Designing a nanobody against a restriction endonuclease S subunit

The target was restriction endonuclease subunit S from Coriobacteriia, or possibly one domain of it. The site lay mainly along a helical stretch, where exposed hydrophobic side chains were bordered by charged ones, and extended onto neighbouring loops.

Target sequence: MAQFTALSPNENWTEGRADSYYEIGIGKTPPRKEPEWFSDVKADNHVWLSIKDMGEAGTYSLDSSEYLTDAAVNGKNVRRVPAGSVLLSFKLTVGRVKIAGCNMTTNEAIACFASDDKRKLAYAYPYLRSFDYGKLGSTSSIATAVNSKTVKAMPFAMPDDLELSEFYLSTKPIYEQLLATAKESRFLAQLRDVLLPKLMSGEIDVSKVDLTQLNSHLA

Starting nanobody (VHH): QVQLQESGGGLVQAGGSLRLSCTTSGFTISNFILSWFRQAPGEEREFVGAINNDGGDTYYADSVKGRFTISRDNAKNTFYLQMNSLKTEDTAVYYCAAFPQERPPRFGANYWGQGTQVTVSS

The predicted pose of the binder on its target:
Amino acid sequence: MAQFTALSPNENWTEGRADSYYEIGIGKTPPRKEPEWFSDVKADNHVWLSIKDMGEAGTYSLDSSEYLTDAAVNGKNVRRVPAGSVLLSFKLTVGRVKIAGCNMTTNEAIACFASDDKRKLAYAYPYLRSFDYGKLGSTSSIATAVNSKTVKAMPFAMPDDLELSEFYLSTKPIYEQLLATAKESRFLAQLRDVLLPKLMSGEIDVSKVDLTQLNSHLA
Amino acid sequence: QVQLQESGGGLVQAGGSLRLSCTTSGFTISNFILSWFRQAPGEEREFVGAINNDGGDTYYADSVKGRFTISRDNAKNTFYLQMNSLKTEDTAVYYCAAFPQERPPRFGANYWGQGTQVTVSS
């Protein structure tokens, strides 16, 4: 955010619809009455992100509480989200912003901002976090008329090529550190979840393990 | 049908090195947290270290940090424990283990190897 707030719009910036700068699409929920599309087990299944999952702290989303099977993703035409894409919640809870930390899928309440240009992705995250979503509907703050059409048409101010490149280079090591930290925190949380039941059963001795680091995912 | 088999154990002098291998069958190791444990005579099984599914993160017990390294070769369904600067207190039966990388971790197929003896002489 600090590098983003240091950007100063000038006459070389462009402005337009968000979908003139990014490929924007929404996810999908397969029919719930057909349980074969869903799984509680990650295994070879696909992360399927919800707004609740996006409520977790941090810049990156790496996992979800539910998964979709390959059959669901392929057979129900669920949009695939490439790693690095920027995600925006736009239904029920508007304005949660995350970066996909791996290839994944989402439900229909989440918009994916994808691009082949990593500089544009680096810029989209802080832009979407700072955006006033009250501007997308009527002037009434109760107007929750944000839909995929209004997200695609969202006003988007893009830095010129030089500024975008400088922003990317200055923020790239920060994003890399954030992703590495998120992956480490996820790993330690999973390791804690594996080790705690075994400690409680007496199956293992964890006295030489730094439990402080294992709890870091709570922050 | 699921099997983990340790190899590479043996006798080594203090200050020496050994590399343990854990060869797996009946599952895809890329979906698991892979771990090493050890058990010395008269003691409970002690956590040694773990590596995540994509190999980017490791975590070690303080007693082995800096001396032991875990690595994996998903193409060979094998993961390793490189043990350097061995001490007599590293003498134990070493076990490999695989734990599901699931959220929540209630699909509880935990897999253990049979163990391999490592003896470090003074």
């Amino acid at each position: 955010m600090a590098q983003f707030t240091a950007l100063s719009p000038n006459e070389n910036w462009t402005e337009g619809r968000a979908d003139s700068y990014y490929e924007i699409g929404i996810g999908k929920t397969p029919p719930r009455k057909e349980p074969e599309w869903f799984s509680d087990v990650k295994a070879d299944n696909h992360v399927w992100l919800s707004i609740k999952d996006m409520g977790e702290a941090g810049t990156y989303s790496l996992d979800s509480s539910e998964y979709l099977t390959d059959a669901a993703v392929n057979g129900k035409n669920v949009r695939r989200v490439p790693a690095g894409s920027v995600l925006l919640s736009f239904k029920l809870t508007v304005g949660r912003v995350k970066i996909a930390g791996c290839n994944m899928t989402t439900n229909e309440a989440i918009a994916c901002f994808a691009s082949d240009d990593k500089r544009k992705l680096a810029y989209a995250y802080p832009y979407l976090r700072s955006f006033d979503y009250g501007k997308l509907g009527s002037t009434s703050s109760i107007a929750t008329a944000v839909n995929s059409k209004t997200v695609k048409a969202m006003p988007f101010a893009m830095p010129d090529d030089l500024e975008l490149s400088e922003f990317y280079l200055s923020t790239k090591p920060i994003y890399e550190q954030l992703l590495a930290t998120a992956k480490e925190s996820r790993f330690l949380a999973q390791l804690r979840d594996v080790l705690l039941p075994k400690l409680m059963s007496g199956e293992i001795d964890v006295s030489k393990v730094d439990l402080t680091q294992l709890n870091s995912h709570l922050a | 049908q699921v099997q983990l088999q340790e190899s590479g154990g043996g006798l080594v002098q203090a200050g020496g090195s050994l590399r343990l291998s854990c060869t797996t069958s009946g599952f895809t190791i890329s979906n698991f947290i892979l771990s090493w444990f050890r058990q010395a005579p008269g003691e409970e099984r002690e956590f040694v270290g773990a590596i995540n599914n994509d190999g980017g993160d490791t975590y070690y017990a303080d007693s082995v940090k800096g001396r032991f390294t875990i690595s994996r070769d998903n193409a060979k369904n094998t993961f390793y424990l490189q043990m350097n600067s061995l001490k007599t207190e590293d003498t134990a039966v070493y076990y490999c283990a695989a734990f599901p990388q699931e959220r929540p971790p209630r699909f509880g197929a935990n897999y253990w190897g049979q163990g391999t003896q490592v003896t470090v002489s003074s």

Every structure and outcome here was a computed prediction, with no binding measurement behind it. Numbering runs sequentially along each chain and follows no antibody scheme.

At the start, binder residues I33 in CDR1 and A50, N52, D57 and Y59 in CDR2 surrounded target F187, several also reaching L191. The binder's framework F37 and F47 met target L195, while CDR3 reached target V41, Q190, D193, V194 and K198. Each variant was made from the best design so far, the current lead, and compared with it.

1. Changing A to F at position 50 and N to A at position 52, both in CDR2, was predicted to be severely damaging. Binder A50 had rested against target F187 and L191, and N52 against F187. The variant could not be placed reliably on the target. A phenyl ring may have been too large for a space occupied by a methyl group, although shortening residue 52 could also have mattered. The starting design remained the current lead.

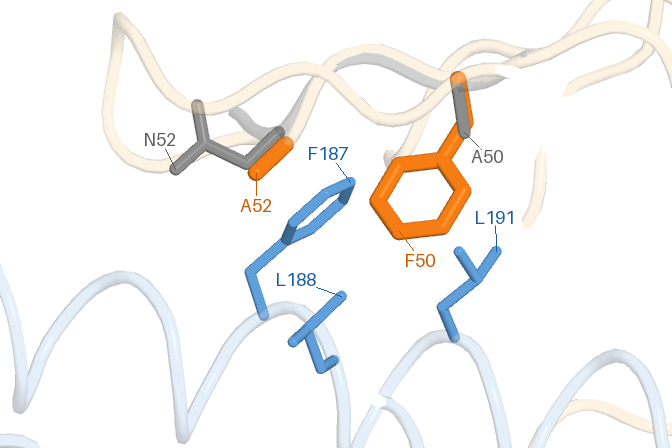
A to F at position 50 and N to A at position 52, overlaid on the earlier pose near target F187, L188 and L191, with old side chains gray, new ones orange and target residues blue. In every panel, a dashed line is a polar contact in that particular model; the text counts only contacts that most of the models share.

2. A to T at position 50, with P to Y at position 105 in CDR3, was also predicted to be highly damaging. Binder A50 had adjoined target F187 and L191, and P105 had touched target D193, but no dependable binding arrangement emerged for their replacements. Crowding at position 50 would fit both substitutions tried there, though removing proline might also have altered CDR3. Neither change was kept.

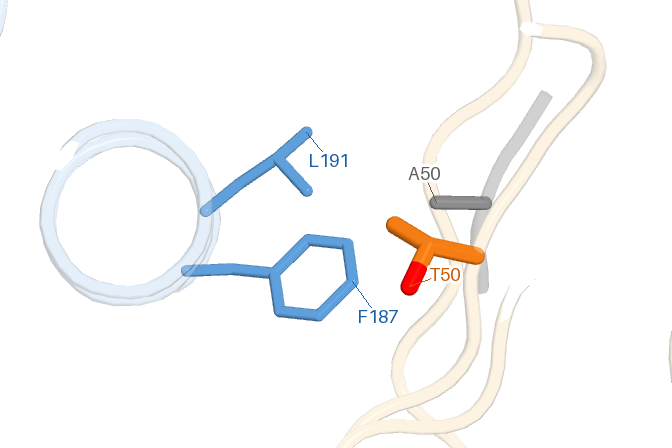
A to T at position 50, beside target F187 and L191.

3. For D to K at position 54 in CDR2 and R to H at position 103 in CDR3, the predicted effect was severely damaging. Binder D54 had only grazed target K183, while R103 had formed a salt bridge with target E56 despite lying near the positive R186. The variant's placement was uncertain, and it was dropped. Repulsion from target K183 and loss of the salt bridge were both possible causes.

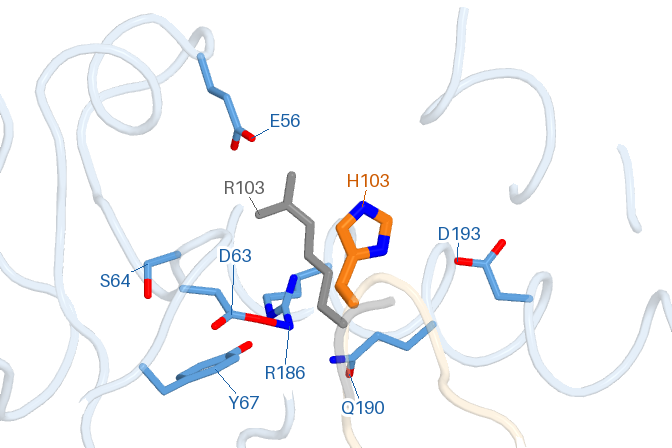
R to H at position 103, with target residues including E56, D63 and R186.

4. Two CDR3 changes, F to D at position 99 and P to R at position 105, were predicted to be advantageous. Binder F99 had lain against target V194 and K198; D99 kept the V194 contact and formed a salt bridge with K198. Binder R105 lost the proline's contact with target D193 and found no steady partner. Other contacts shifted too, with binder F37 now reaching K198. Pairing the lysine with an acid plausibly helped, but neither change was tested alone. This variant became the current lead.

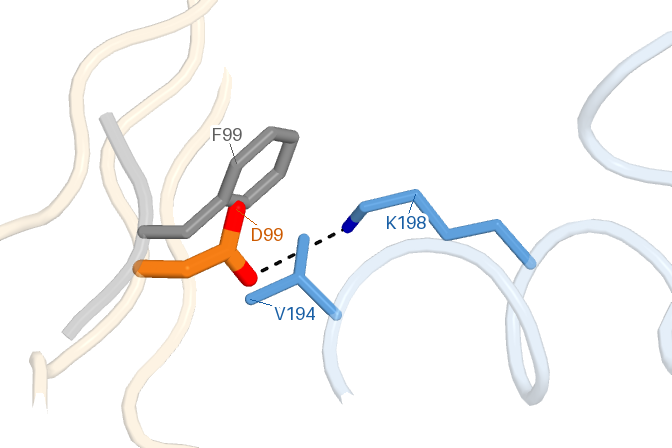
F to D at position 99, beside target V194 and K198.

5. Combining I to V at position 51, Y to F at position 59 and D to E at position 99 was predicted to be damaging. Binder residue 51 still just brushed target F187, and E99 retained the bridge to target K198. Binder F59 kept the tyrosine's hydrophobic partners and added target V209 and Q213. These local contacts did not explain the decline. The cost may have arisen elsewhere: binder R38 and E46 approached like charges on target K208 and D205, respectively, and binder I33 lost target L191. The current lead stood.

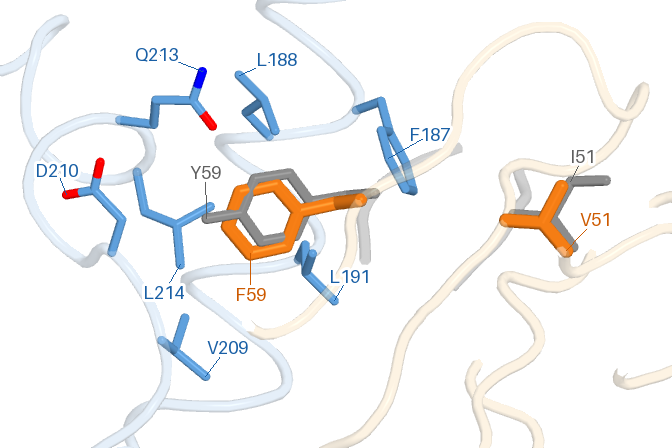
Y to F at position 59 and I to V at position 51, near target F187, L188, L191 and L214.

6. D to N at position 57, P to E at position 100 and Q to V at position 101 together gave an advantageous prediction. In CDR2, binder N57 touched target E184 and F187, as the aspartate had. In CDR3, residue 100 still lacked a steady partner and residue 101 still met target Q190. Removing a negative charge beside E184 may have helped, but the unchanged contacts left the cause open. All three changes were carried forward.

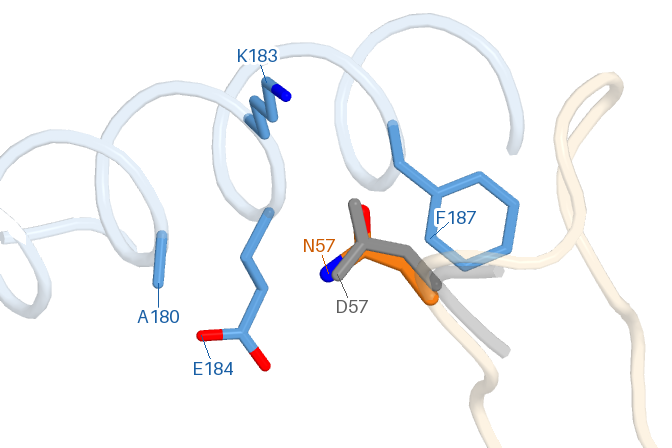
D to N at position 57, near target A180, K183, E184 and F187.

7. A variant with N to S at position 57, D to F at position 99 and E to S at position 102 was predicted to be strongly damaging. Binder S57 no longer reached target E184, and F99 could not form the bridge to target K198. In CDR3, E102 had touched target K42 and paired with R186, whereas S102 held neither. The whole binder also shifted. Losing both charge pairs offered a reasonable explanation, without showing which mattered more, and the variant was set aside.

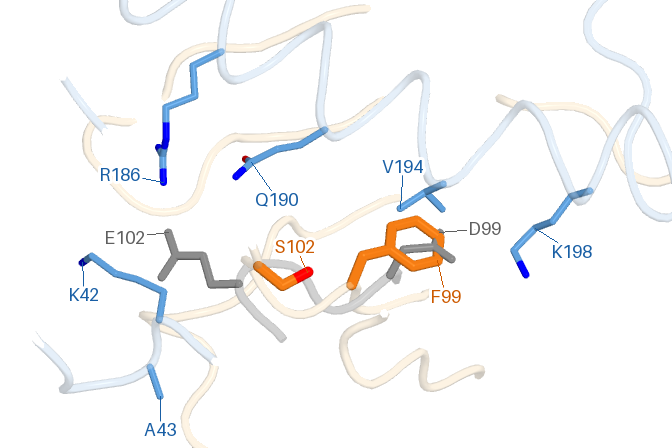
E to S at position 102 and D to F at position 99, with target K42, R186, V194 and K198.

8. N to S at position 52, N to Y at position 57 and E to S at position 102 were predicted to be tolerated, with no clear gain or loss. Binder S52 stayed against target F187. The larger Y57 kept target E184 and F187, added K183 and hydrogen-bonded to the backbone of A180, while binder S102 again gave up target K42 and R186. Either these effects cancelled or none mattered much. The current lead was retained.

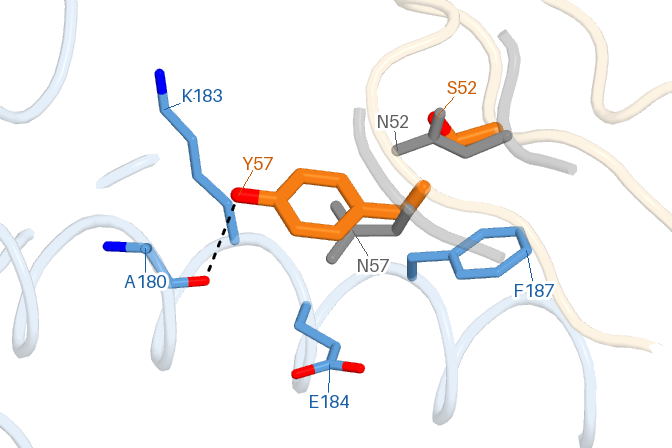
N to Y at position 57 and N to S at position 52, near target A180, K183, E184 and F187.

9. With I to Y at position 33 and R to I at position 103, the prediction was severely damaging. Binder I33 had nestled among target F187, Q190 and L191, whereas R103 by now only skimmed target V41. No trustworthy complex was obtained. Its central location made position 33 the likelier cause, perhaps because tyrosine was too bulky there. Both changes were discarded.

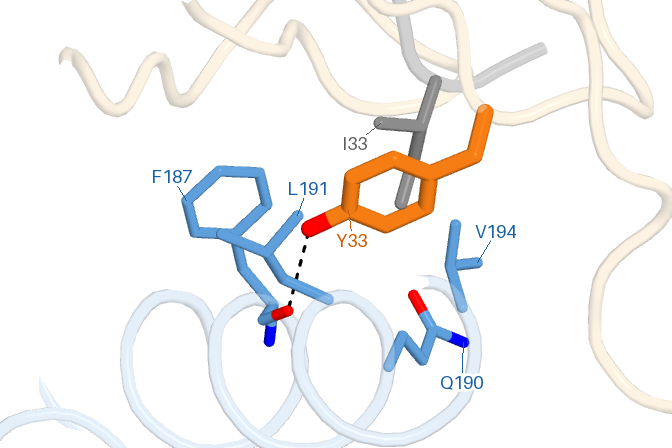
I to Y at position 33, among target F187, Q190, L191 and V194.

10. N to S at both positions 52 and 57, with E to S at position 102, was predicted to be tolerated, about level with the current lead, which stayed. Both CDR2 serines touched target F187, the contacts with target E184, K42 and R186 were lost, and binder F107 gained target P197. Variant 7 had shared the changes at positions 57 and 102, so the comparison pointed to losing binder D99 as its main problem, although position 52 also differed.

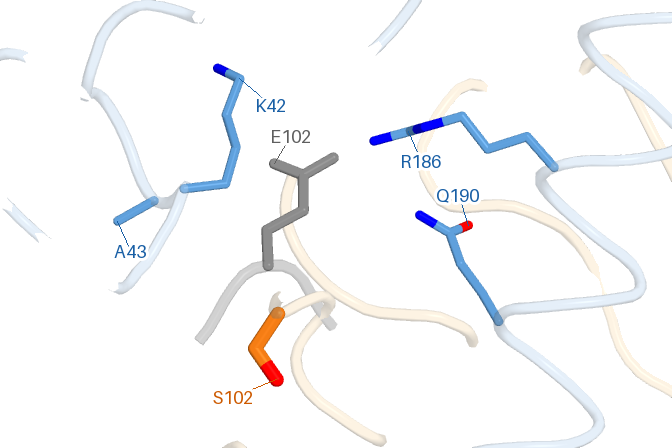
E to S at position 102, near target K42, A43, R186 and Q190.

11. Changing I to A at position 33 and Y to W at position 59 was predicted to be highly damaging. Binder I33 had covered target F187, Q190 and L191, and Y59 had spanned target F187, L188, L191 and L214. The variant found no convincing placement and was dropped. Alanine may have left a gap, or tryptophan may have crowded the helix. Together with variant 9, this suggested a need for a medium-sized side chain at position 33.

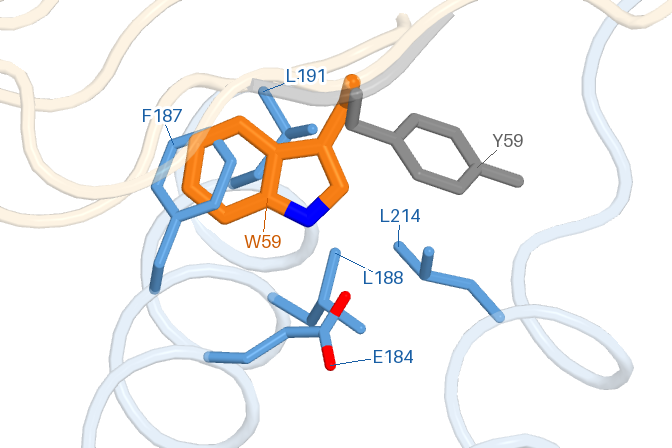
Y to W at position 59, overlaid on the earlier pose near target F187, L188, L191 and L214.

12. Y to V at position 59 and R to E at position 103 had a damaging predicted effect. Binder V59 retained target F187 and L191 but fell short of L188 and L214. Binder E103 replaced a glancing contact with target V41 by placing a negative charge near target D63. Reduced hydrophobic coverage and repulsion could each have contributed, and the current lead was unchanged.

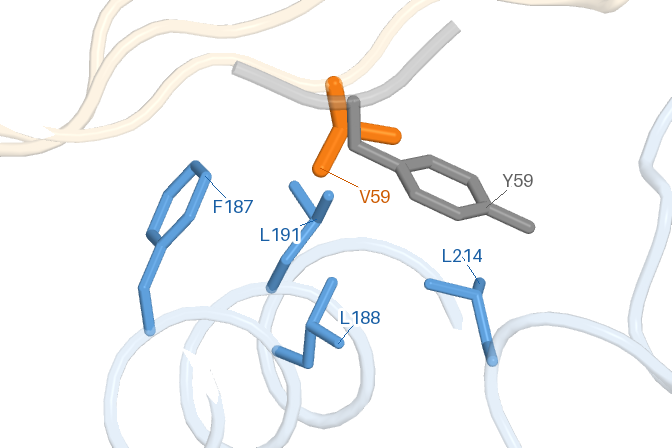
Y to V at position 59, beside target F187, L188, L191 and L214.

13. N to I at position 53 in CDR2, paired with R to G at position 103, was predicted to be advantageous. Residue 53 had no steady target contact before or after, and G103 only lightly touched target D63, Y67 and Q190. Its binder neighbour P104, however, now settled against target D63 and S64. Glycine may have let the loop fit more closely, even though binder I33 lost target L191, V101 lost target Q190, and R105 approached the like charge of target R192. Both changes entered the current lead.

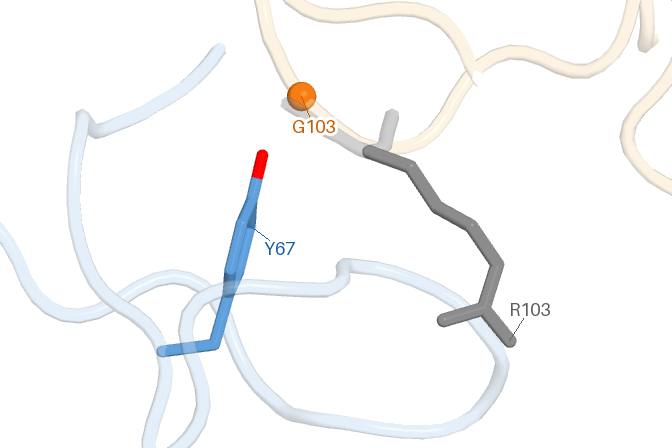
R to G at position 103 near target Y67, with the old binder overlaid on the new pose.

14. For N to S at position 52 and V to Y at position 101, the prediction was advantageous. Binder S52 preserved the contact with target F187. Where V101 had scarcely reached target Q190, Y101 lay against Q190 and K42 and hydrogen-bonded to target D63. Binder I33 also gained target V194, while R106 stopped resting against target D40. Tyrosine's reach and hydroxyl group were the likelier source of the gain, since S52 had previously appeared only in neutral variants. Both changes were kept.

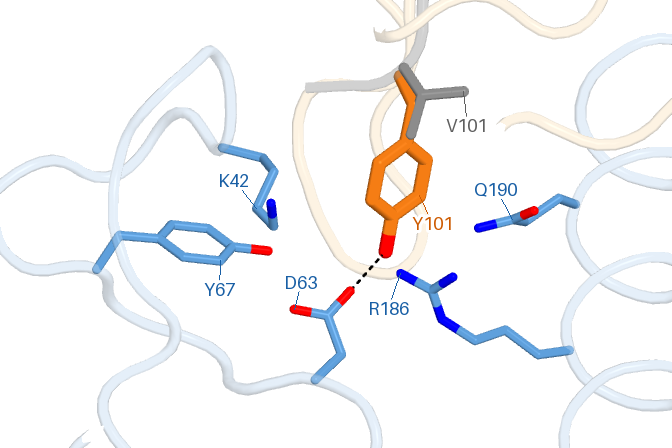
V to Y at position 101, with target K42, D63, Y67, R186 and Q190.

Variant 14 was the best design overall and was predicted to be far better than the start, with a confidently modelled interface. It differed from the starting nanobody by carrying S52, I53, N57, D99, E100, Y101, G103 and R105.

Final sequence: QVQLQESGGGLVQAGGSLRLSCTTSGFTISNFILSWFRQAPGEEREFVGAISIDGGNTYYADSVKGRFTISRDNAKNTFYLQMNSLKTEDTAVYYCAADEYEGPRRFGANYWGQGTQVTVSS

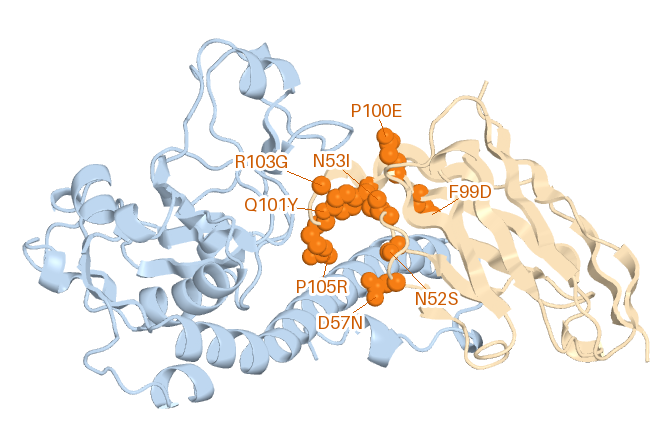
The final complex, with the target pale blue, the binder pale orange and side chains that differ from the start as orange spheres.

Overall, the predictions favored hydrophobic coverage of target F187, L188, L191, V194 and L195. On the binder, this came from a medium-sized aliphatic residue at position 33, a small one at 50, tyrosine at 59 and the framework rings of F37 and F47. Around that core, they favored a short acid at position 99 facing target K198, tyrosine at 101 reaching target D63, and glycine at 103. Binder positions 52, 57 and 102 could accept serine.

The predictions argued against enlarging binder residue 50, replacing I33 or Y59, giving up the salt bridge to target K198, or placing an acid near target D63. Because every variant combined changes, these preferences for individual positions remained inferences.